Design review of an antibody Fv against a phage ArnR1-like winged helix-turn-helix protein

The target, an ArnR1-like winged helix-turn-helix domain-containing protein from Bacteriophage sp. (possibly one domain of it): MNTIDRKFQIKLLKEMLKVYPHEYVNYPTSSTPISRELLSNLEDLVSRGFIEIRTHEGDEGRIDAIMTNITEEGRKFLATLSD

The starting Fv: VH: QVQLQESGPGLVKPSETLSLTCTVSGGSISSGPAIWGWIRQPPGKGLEWIGSIVHTGRTFYNPSLKSRVTISVDTSKNQFSLKMNSMTAADTAVYYCARGGRRDEDDGEETYYPALDYWGQGTLVTVSS VL: QSALTQPPSVSGAPGQRVAISCTGSSAYIGADNYVHWYQQLPRTAPKLLIYGNSNRPSGVPDRFSGSQSGTSASLVITGLQPEDEADYFCQSSKILRFPKVFGTGTKVTVL

Folding the sequences together gives this model.
Amino acid sequence: MNTIDRKFQIKLLKEMLKVYPHEYVNYPTSSTPISRELLSNLEDLVSRGFIEIRTHEGDEGRIDAIMTNITEEGRKFLATLSD
Amino acid sequence: QVQLQESGPGLVKPSETLSLTCTVSGGSISSGPAIWGWIRQPPGKGLEWIGSIVHTGRTFYNPSLKSRVTISVDTSKNQFSLKMNSMTAADTAVYYCARGGRRDEDDGEETYYPALDYWGQGTLVTVSS
Amino acid sequence: QSALTQPPSVSGAPGQRVAISCTGSSAYIGADNYVHWYQQLPRTAPKLLIYGNSNRPSGVPDRFSGSQSGTSASLVITGLQPEDEADYFCQSSKILRFPKVFGTGTKVTVL
Repeated sequence: MNTIDRKFQIKLLKEMLKVYPHEYVNYPTSSTPISRELLSNLEDLVSRGFIEIRTHEGDEGRIDAIMTNITEEGRKFLATLSD
Repeated sequence: QVQLQESGPGLVKPSETLSLTCTVSGGSISSGPAIWGWIRQPPGKGLEWIGSIVHTGRTFYNPSLKSRVTISVDTSKNQFSLKMNSMTAADTAVYYCARGGRRDEDDGEETYYPALDYWGQGTLVTVSS
Repeated sequence: QSALTQPPSVSGAPGQRVAISCTGSSAYIGADNYVHWYQQLPRTAPKLLIYGNSNRPSGVPDRFSGSQSGTSASLVITGLQPEDEADYFCQSSKILRFPKVFGTGTKVTVL
């Protein structure tokens, strides 16, 4: 299902921060395919204004890479969590 | 309950700019994670998504309209707005504002679906020669 | 041409079953997007009827059901009522992307 997992989202934002200001790139592998749960949590982060996102689409328009960048709002959000 | 209401002129001259405002009541644009959208429907025809905006000001546009569309948000007035340049007769339509991002909670788990769950009543905009 | 195709019209007598198809490419209907359905009564705004392929919002009767298989989605109305006479639109989007895409629309007529 399209469950929103806040702990997972915080982990994603921290990974994006590690490469800021460069885009964080997700590629599917046999062990880490792009899932509906990943996509739903990323879309929730877009709706909160915490990330920018673009996708690369392969043949027939299927997503084969996701590029994200944490926004100023996303960085402010992470800062509120560190005490 | 969240309610949306479109406002603006019902008549626009060819080549001029349409300006519409959507006023949100029963909820706050800035407090809820949602994507606020504009959709249009020519008389007797189907629905076309124009674009959307997040409360922080980030926009998303239909590529076929992007060159002449600007969407903005004013969270202090709880409003978001549409400007569309270079209007022609083909732009005559009912214009709707809507809220996107359906969220449900079931036994402590939140889910998200990108559906348009609240719509304004719509406003007819006629482009007259 | 729209990326999502629906039959222009369907009809049925009260109490009967009608089905509305929504067909697109794998870019619009498939594993990485959802189909939503909207009901538009005459001279009114659209209303969300089905979301996430098969979920009903509170207040939508269970005679409305949705499903998705392959590159097609379906809205089924059982026990057709006179008040179901309306236009019905499917809509999909890539979960992470805008544009949002609406189907061509289907007019349901109750005989």

The site centred on the target helix from R36 to R48, flanked by the N-terminal residues M1 to I4 and the strands around I53 to I66. In the starting model, heavy CDR-H3 ran along the N terminus, CDR-H1 and CDR-H2 covered the end of the helix, and light CDR-L3 lay between helix and strands.

Binder residues are marked heavy or light, and unmarked ones are the target's. Numbering is sequential along each chain. All structures and outcomes here were computed, and no affinity was measured. Each mutant was compared with the working design, the best one up to that point.

Light G30->M, in CDR-L1, was predicted to be tolerated, scoring about level with the start, and was not kept. The glycine backbone had hydrogen-bonded to R36, whereas methionine only grazed R62, suggesting that this bond mattered little.

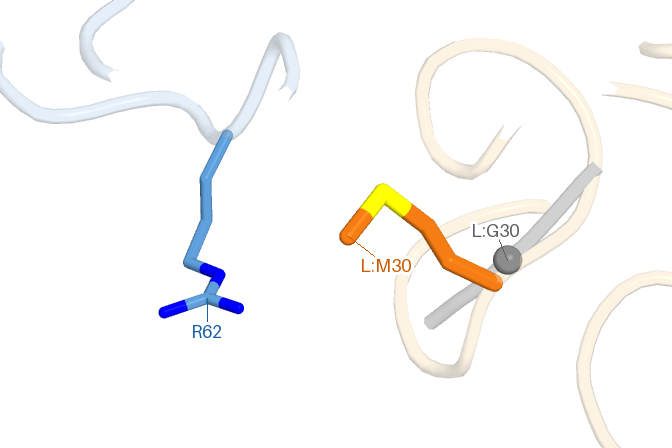
Light G30->M near target R62, with the old residue gray, the new one orange and the target blue. Dashes in these pictures mark polar contacts in a single prediction; only those that persist from model to model count as bonds in the text.

Light Y34->Q, also in CDR-L1, scored above the start and became the working design. Glutamine kept the tyrosine's hydrogen bond to N2 and its packing on R36, giving up only the packing on N2. Elsewhere, heavy E110 gained a salt bridge with R6 and heavy Y112 reached D44. A slimmer polar side chain may have let CDR-H3 settle closer.

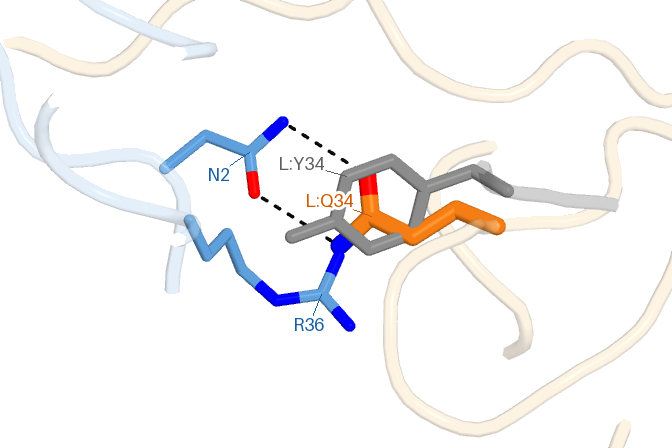
Light Y34->Q with target N2 and R36.

With light R97->Y, in CDR-L3, predicted affinity was higher, and the swap was carried forward. Arginine had formed a salt bridge with E57 and a hydrogen bond to the G61 backbone. Tyrosine instead lay against T55 and hydrogen-bonded to its backbone, a fit along the strand that apparently outweighed the lost charge pair.

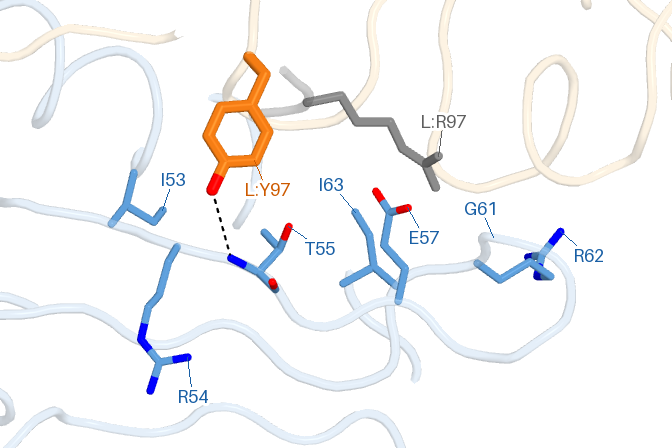
Light R97->Y among target residues including T55, E57 and G61.

Heavy E109->A + heavy Y113->L + light N53->E scored far below the working design and was dropped. In CDR-H3, heavy E109 had rested on T3 and heavy Y113 on N2, while light N53 in CDR-L2 had no consistent contact. The mutant could not be placed reliably on the target. A loosened hold on the N terminus is plausible, but no single swap can be blamed.

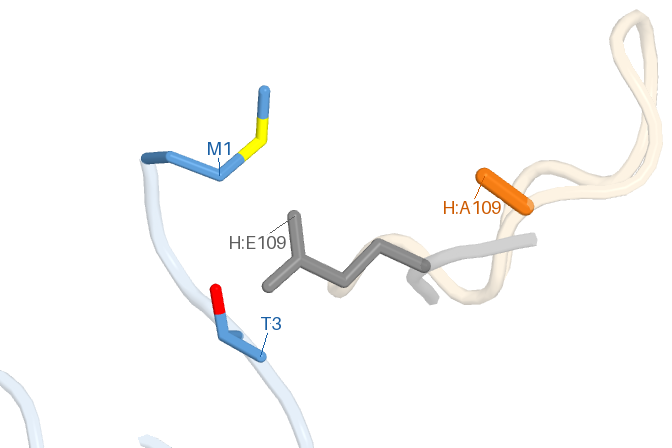
Heavy E109->A with target M1 and T3.

Heavy V54->T + heavy R103->T + heavy Y112->N was predicted to be severely damaging. Heavy V54, in CDR-H2, had touched V46. In CDR-H3, heavy R103 had made a salt bridge with D44 and a hydrogen bond to S47, while heavy Y112 had bonded to N2 through its backbone and packed against I4 and E43. No dependable pose emerged, perhaps because a charge pair and an aromatic surface were removed together.

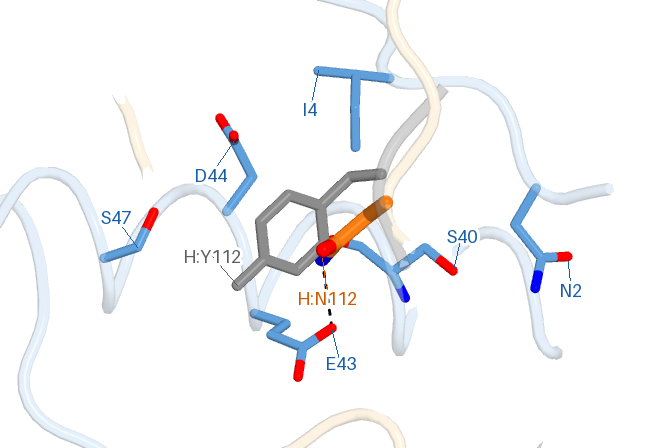
Heavy Y112->N with target residues including N2, I4 and E43.

Heavy V54->I + light I95->L + light Y97->K was a better predicted binder and became the working design, retaining light Q34. In CDR-L3, light I95 had contacted only L39, but leucine spread across L39, S40 and E43. Light K97 traded the tyrosine's T55 contacts for a salt bridge with E57. Heavy I54 just brushed V46, S47 and G49, where valine had packed on V46. Heavy Y112 also gained a hydrogen bond to E43. This mutant alone could not apportion the credit.

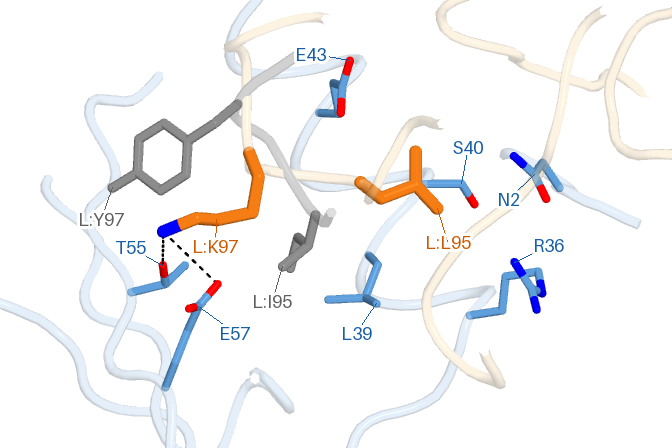
Light I95->L and light Y97->K with target residues including L39, S40, E43, T55 and E57.

For heavy I54->V + light A31->P + light L96->I, predicted affinity was much lower. Light L96 had nestled among L39, L42, E43, I53 and T55, whereas isoleucine reached only V46, and neighbouring light K97 lost its salt bridge. Light P31 kept the alanine's backbone bond to R36 and added contact with R62, and heavy V54 packed on S47. Leaving the hydrophobic patch between helix and strand is a likely cause, though that swap was not isolated.

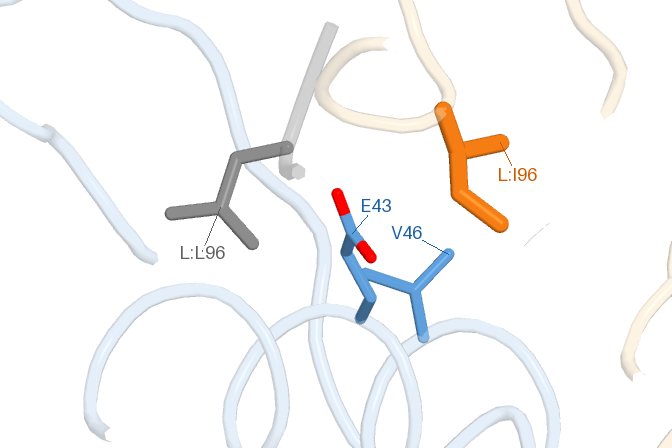
Light L96->I with target E43 and V46, the old binder superimposed on the new pose.

Heavy I54->L alone scored far below the working design. Leucine packed on V46 in place of isoleucine's glancing contacts, while heavy I35 lost S47 and light K97 lost its salt bridge with E57. Since the two side chains are the same size, the different branching may have shifted the Fv on the helix.

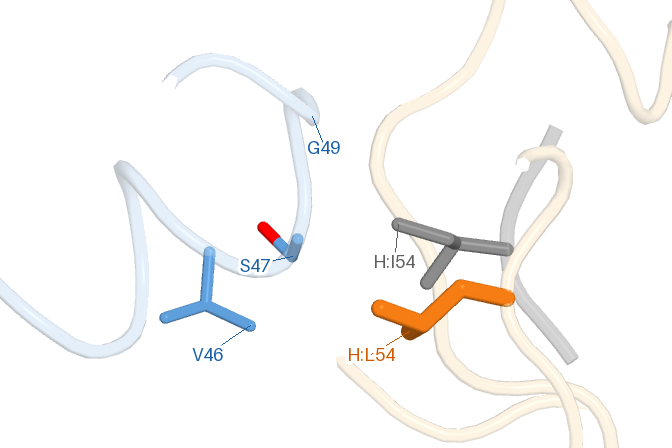
Heavy I54->L with target V46, S47 and G49.

Heavy I54->F + light D32->Y + light K94->T made a much poorer predicted binder. Phenylalanine pressed on V46 and S47, and light Y32 met I34 and L39 where aspartate had skimmed R62. Light T94 lost both the lysine's hydrogen bond to the G61 backbone and its packing on I63. Added bulk, the lost strand contacts or both could have been responsible.

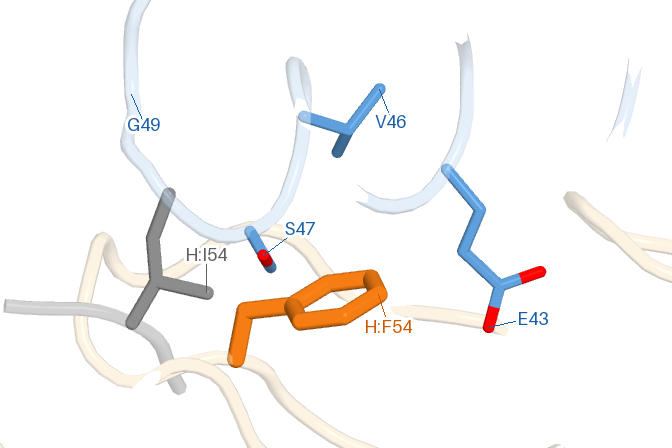
Heavy I54->F with target E43, V46, S47 and G49.

Heavy P114->L, in CDR-H3, was predicted to be highly damaging. Proline had sat just within reach of N2 and E43. Leucine packed on E43, but heavy Y112 lost its hydrogen bond there, heavy T111 left M1 and light Q34 left R36. The rigid proline probably held the loop in shape for its neighbours.

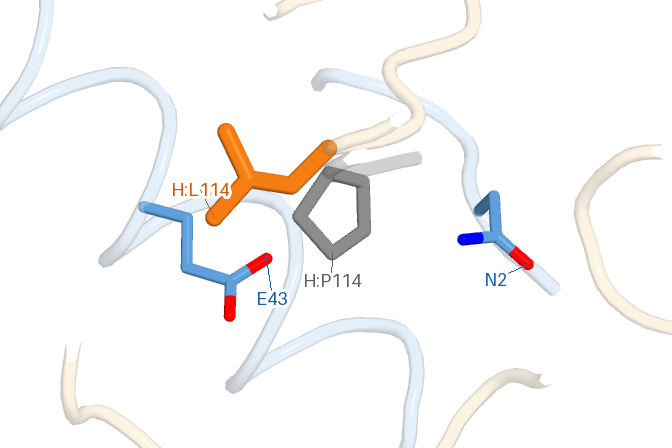
Heavy P114->L with target N2 and E43.

Light L95->I, a reversion, scored below the working design. Isoleucine kept L39 but exchanged S40 and E43 for I63, and the hydrogen bonds from heavy Y112 and the light L96 backbone to E43 disappeared. This isolated a benefit of leucine, probably its fit along the helix.

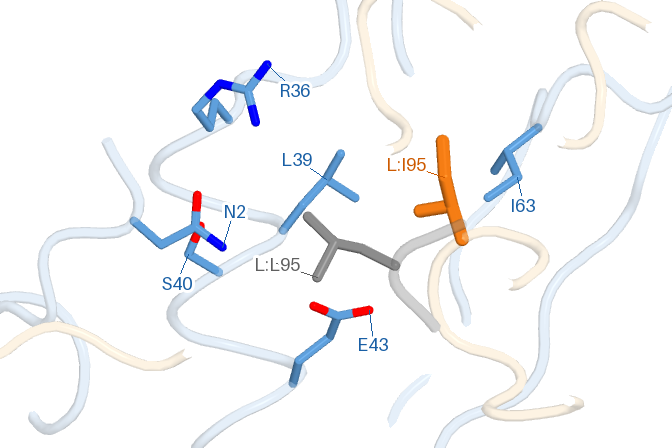
Light L95->I with target residues including L39, S40, E43 and I63.

Light L95->Y lowered predicted affinity too. Tyrosine held L39 and S40 and added a hydrogen bond to N2, yet it did not pack on E43, and heavy Y112 again lost its bond to that residue. Both replacements thus pointed to the arrangement around E43 as leucine's advantage.

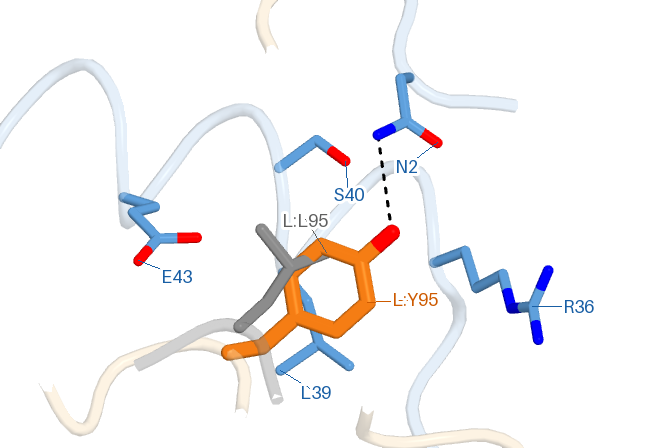
Light L95->Y with target N2, R36, L39, S40 and E43.

Heavy Y113->T gave a far poorer predicted binder. The tyrosine had lain against N2, and threonine found no lasting contact. Light Q34 also lost R36, and light L95 lost S40 and E43, suggesting that the ring helped position the light chain.

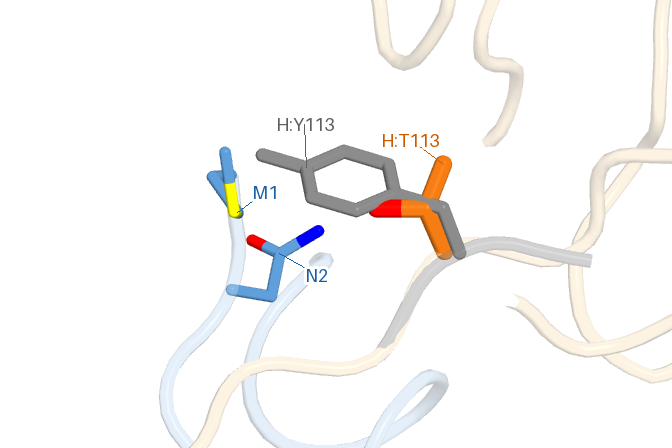
Heavy Y113->T with target M1 and N2.

With heavy F60->L, in CDR-H2, predicted affinity was far lower. Phenylalanine had only grazed V46 and leucine made no stable contact, so direct contacts hardly explain the size of the drop. Heavy I35 lost S47 and heavy Y112 lost its bond to E43, which hints at a structural role for the ring.

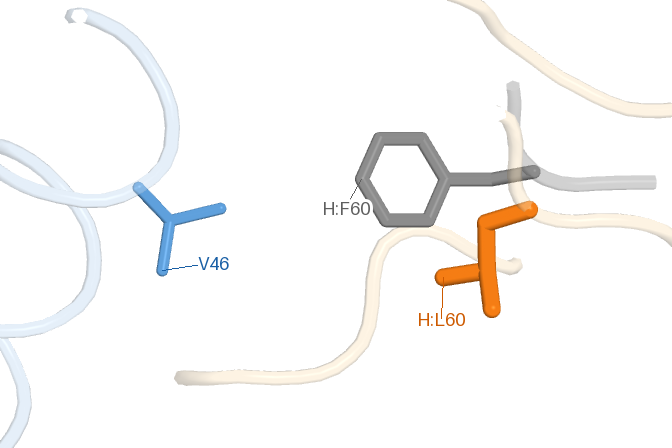
Heavy F60->L with target V46.

Light L96->Y was predicted to be strongly damaging. Of the leucine's partners across helix and strand, tyrosine retained only I53, and the backbone bond to E43 was gone. The patch seemed unable to accommodate a larger, more polar ring.

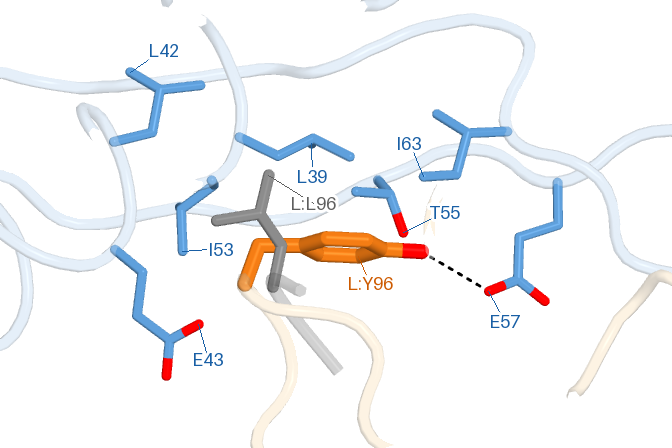
Light L96->Y with target residues including L39, L42, E43, I53 and T55.

Heavy Y113->N scored below the working design, though by less than threonine had. Asparagine likewise lost the packing on N2. New contacts from heavy R103 to I4, heavy E109 to T3 and heavy Y112 to D44 may have partly compensated.

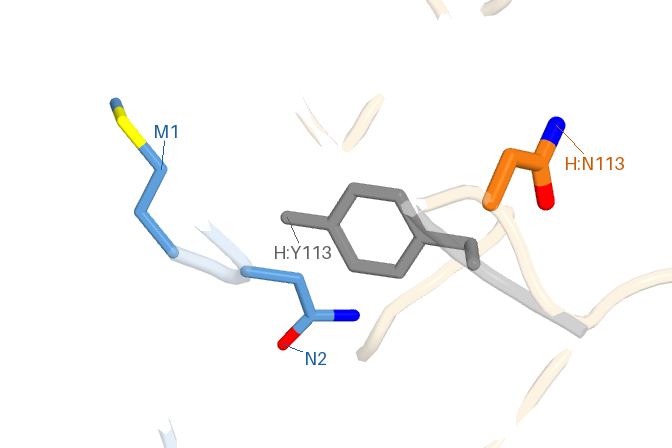
Heavy Y113->N with target M1 and N2.

The best design overall was therefore heavy V54->I + light Y34->Q + light I95->L + light R97->K. It scored far above the start, with a moderately confident predicted interface.

Its sequence: VH: QVQLQESGPGLVKPSETLSLTCTVSGGSISSGPAIWGWIRQPPGKGLEWIGSIIHTGRTFYNPSLKSRVTISVDTSKNQFSLKMNSMTAADTAVYYCARGGRRDEDDGEETYYPALDYWGQGTLVTVSS VL: QSALTQPPSVSGAPGQRVAISCTGSSAYIGADNQVHWYQQLPRTAPKLLIYGNSNRPSGVPDRFSGSQSGTSASLVITGLQPEDEADYFCQSSKLLKFPKVFGTGTKVTVL

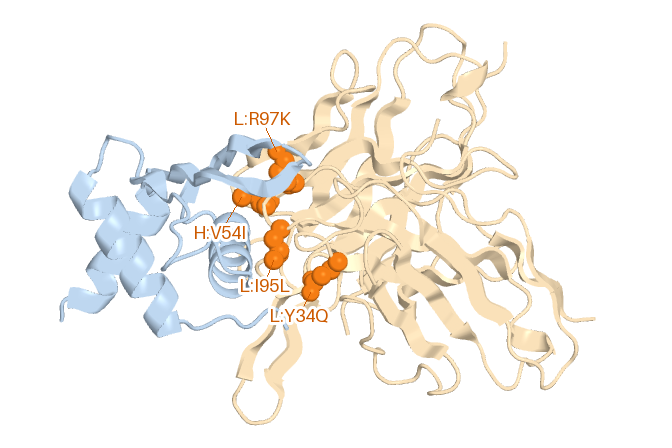
The final complex, with the target pale blue, the binder pale orange and the side chains changed from the start as orange spheres.

The predictions favored a binder that held the target's helix, strands and N terminus together. On the helix they favored leucines at light 95 and 96, the first lying across L39, S40 and E43 and the second bridging to I53 and T55. Lysines at light 94 and 97 met the G61 backbone and E57, although neither was tested alone, and tyrosine's advantage over arginine at light 97 suggested that charge was optional there. Heavy R103 paired with D44, also without a separate test.

At the N terminus, the preferred arrangement had backbone hydrogen bonds from heavy E110 and heavy Y112, a tyrosine ring at heavy 113 and glutamine at light 34. The predictions also favored keeping heavy I54, heavy F60 and heavy P114, whose faint contacts belied their sensitivity to change. They argued against tyrosine at light 95 or 96, isoleucine at light 95 and probably 96, small polar residues at heavy 113, and leucine at heavy 54, 60 or 114.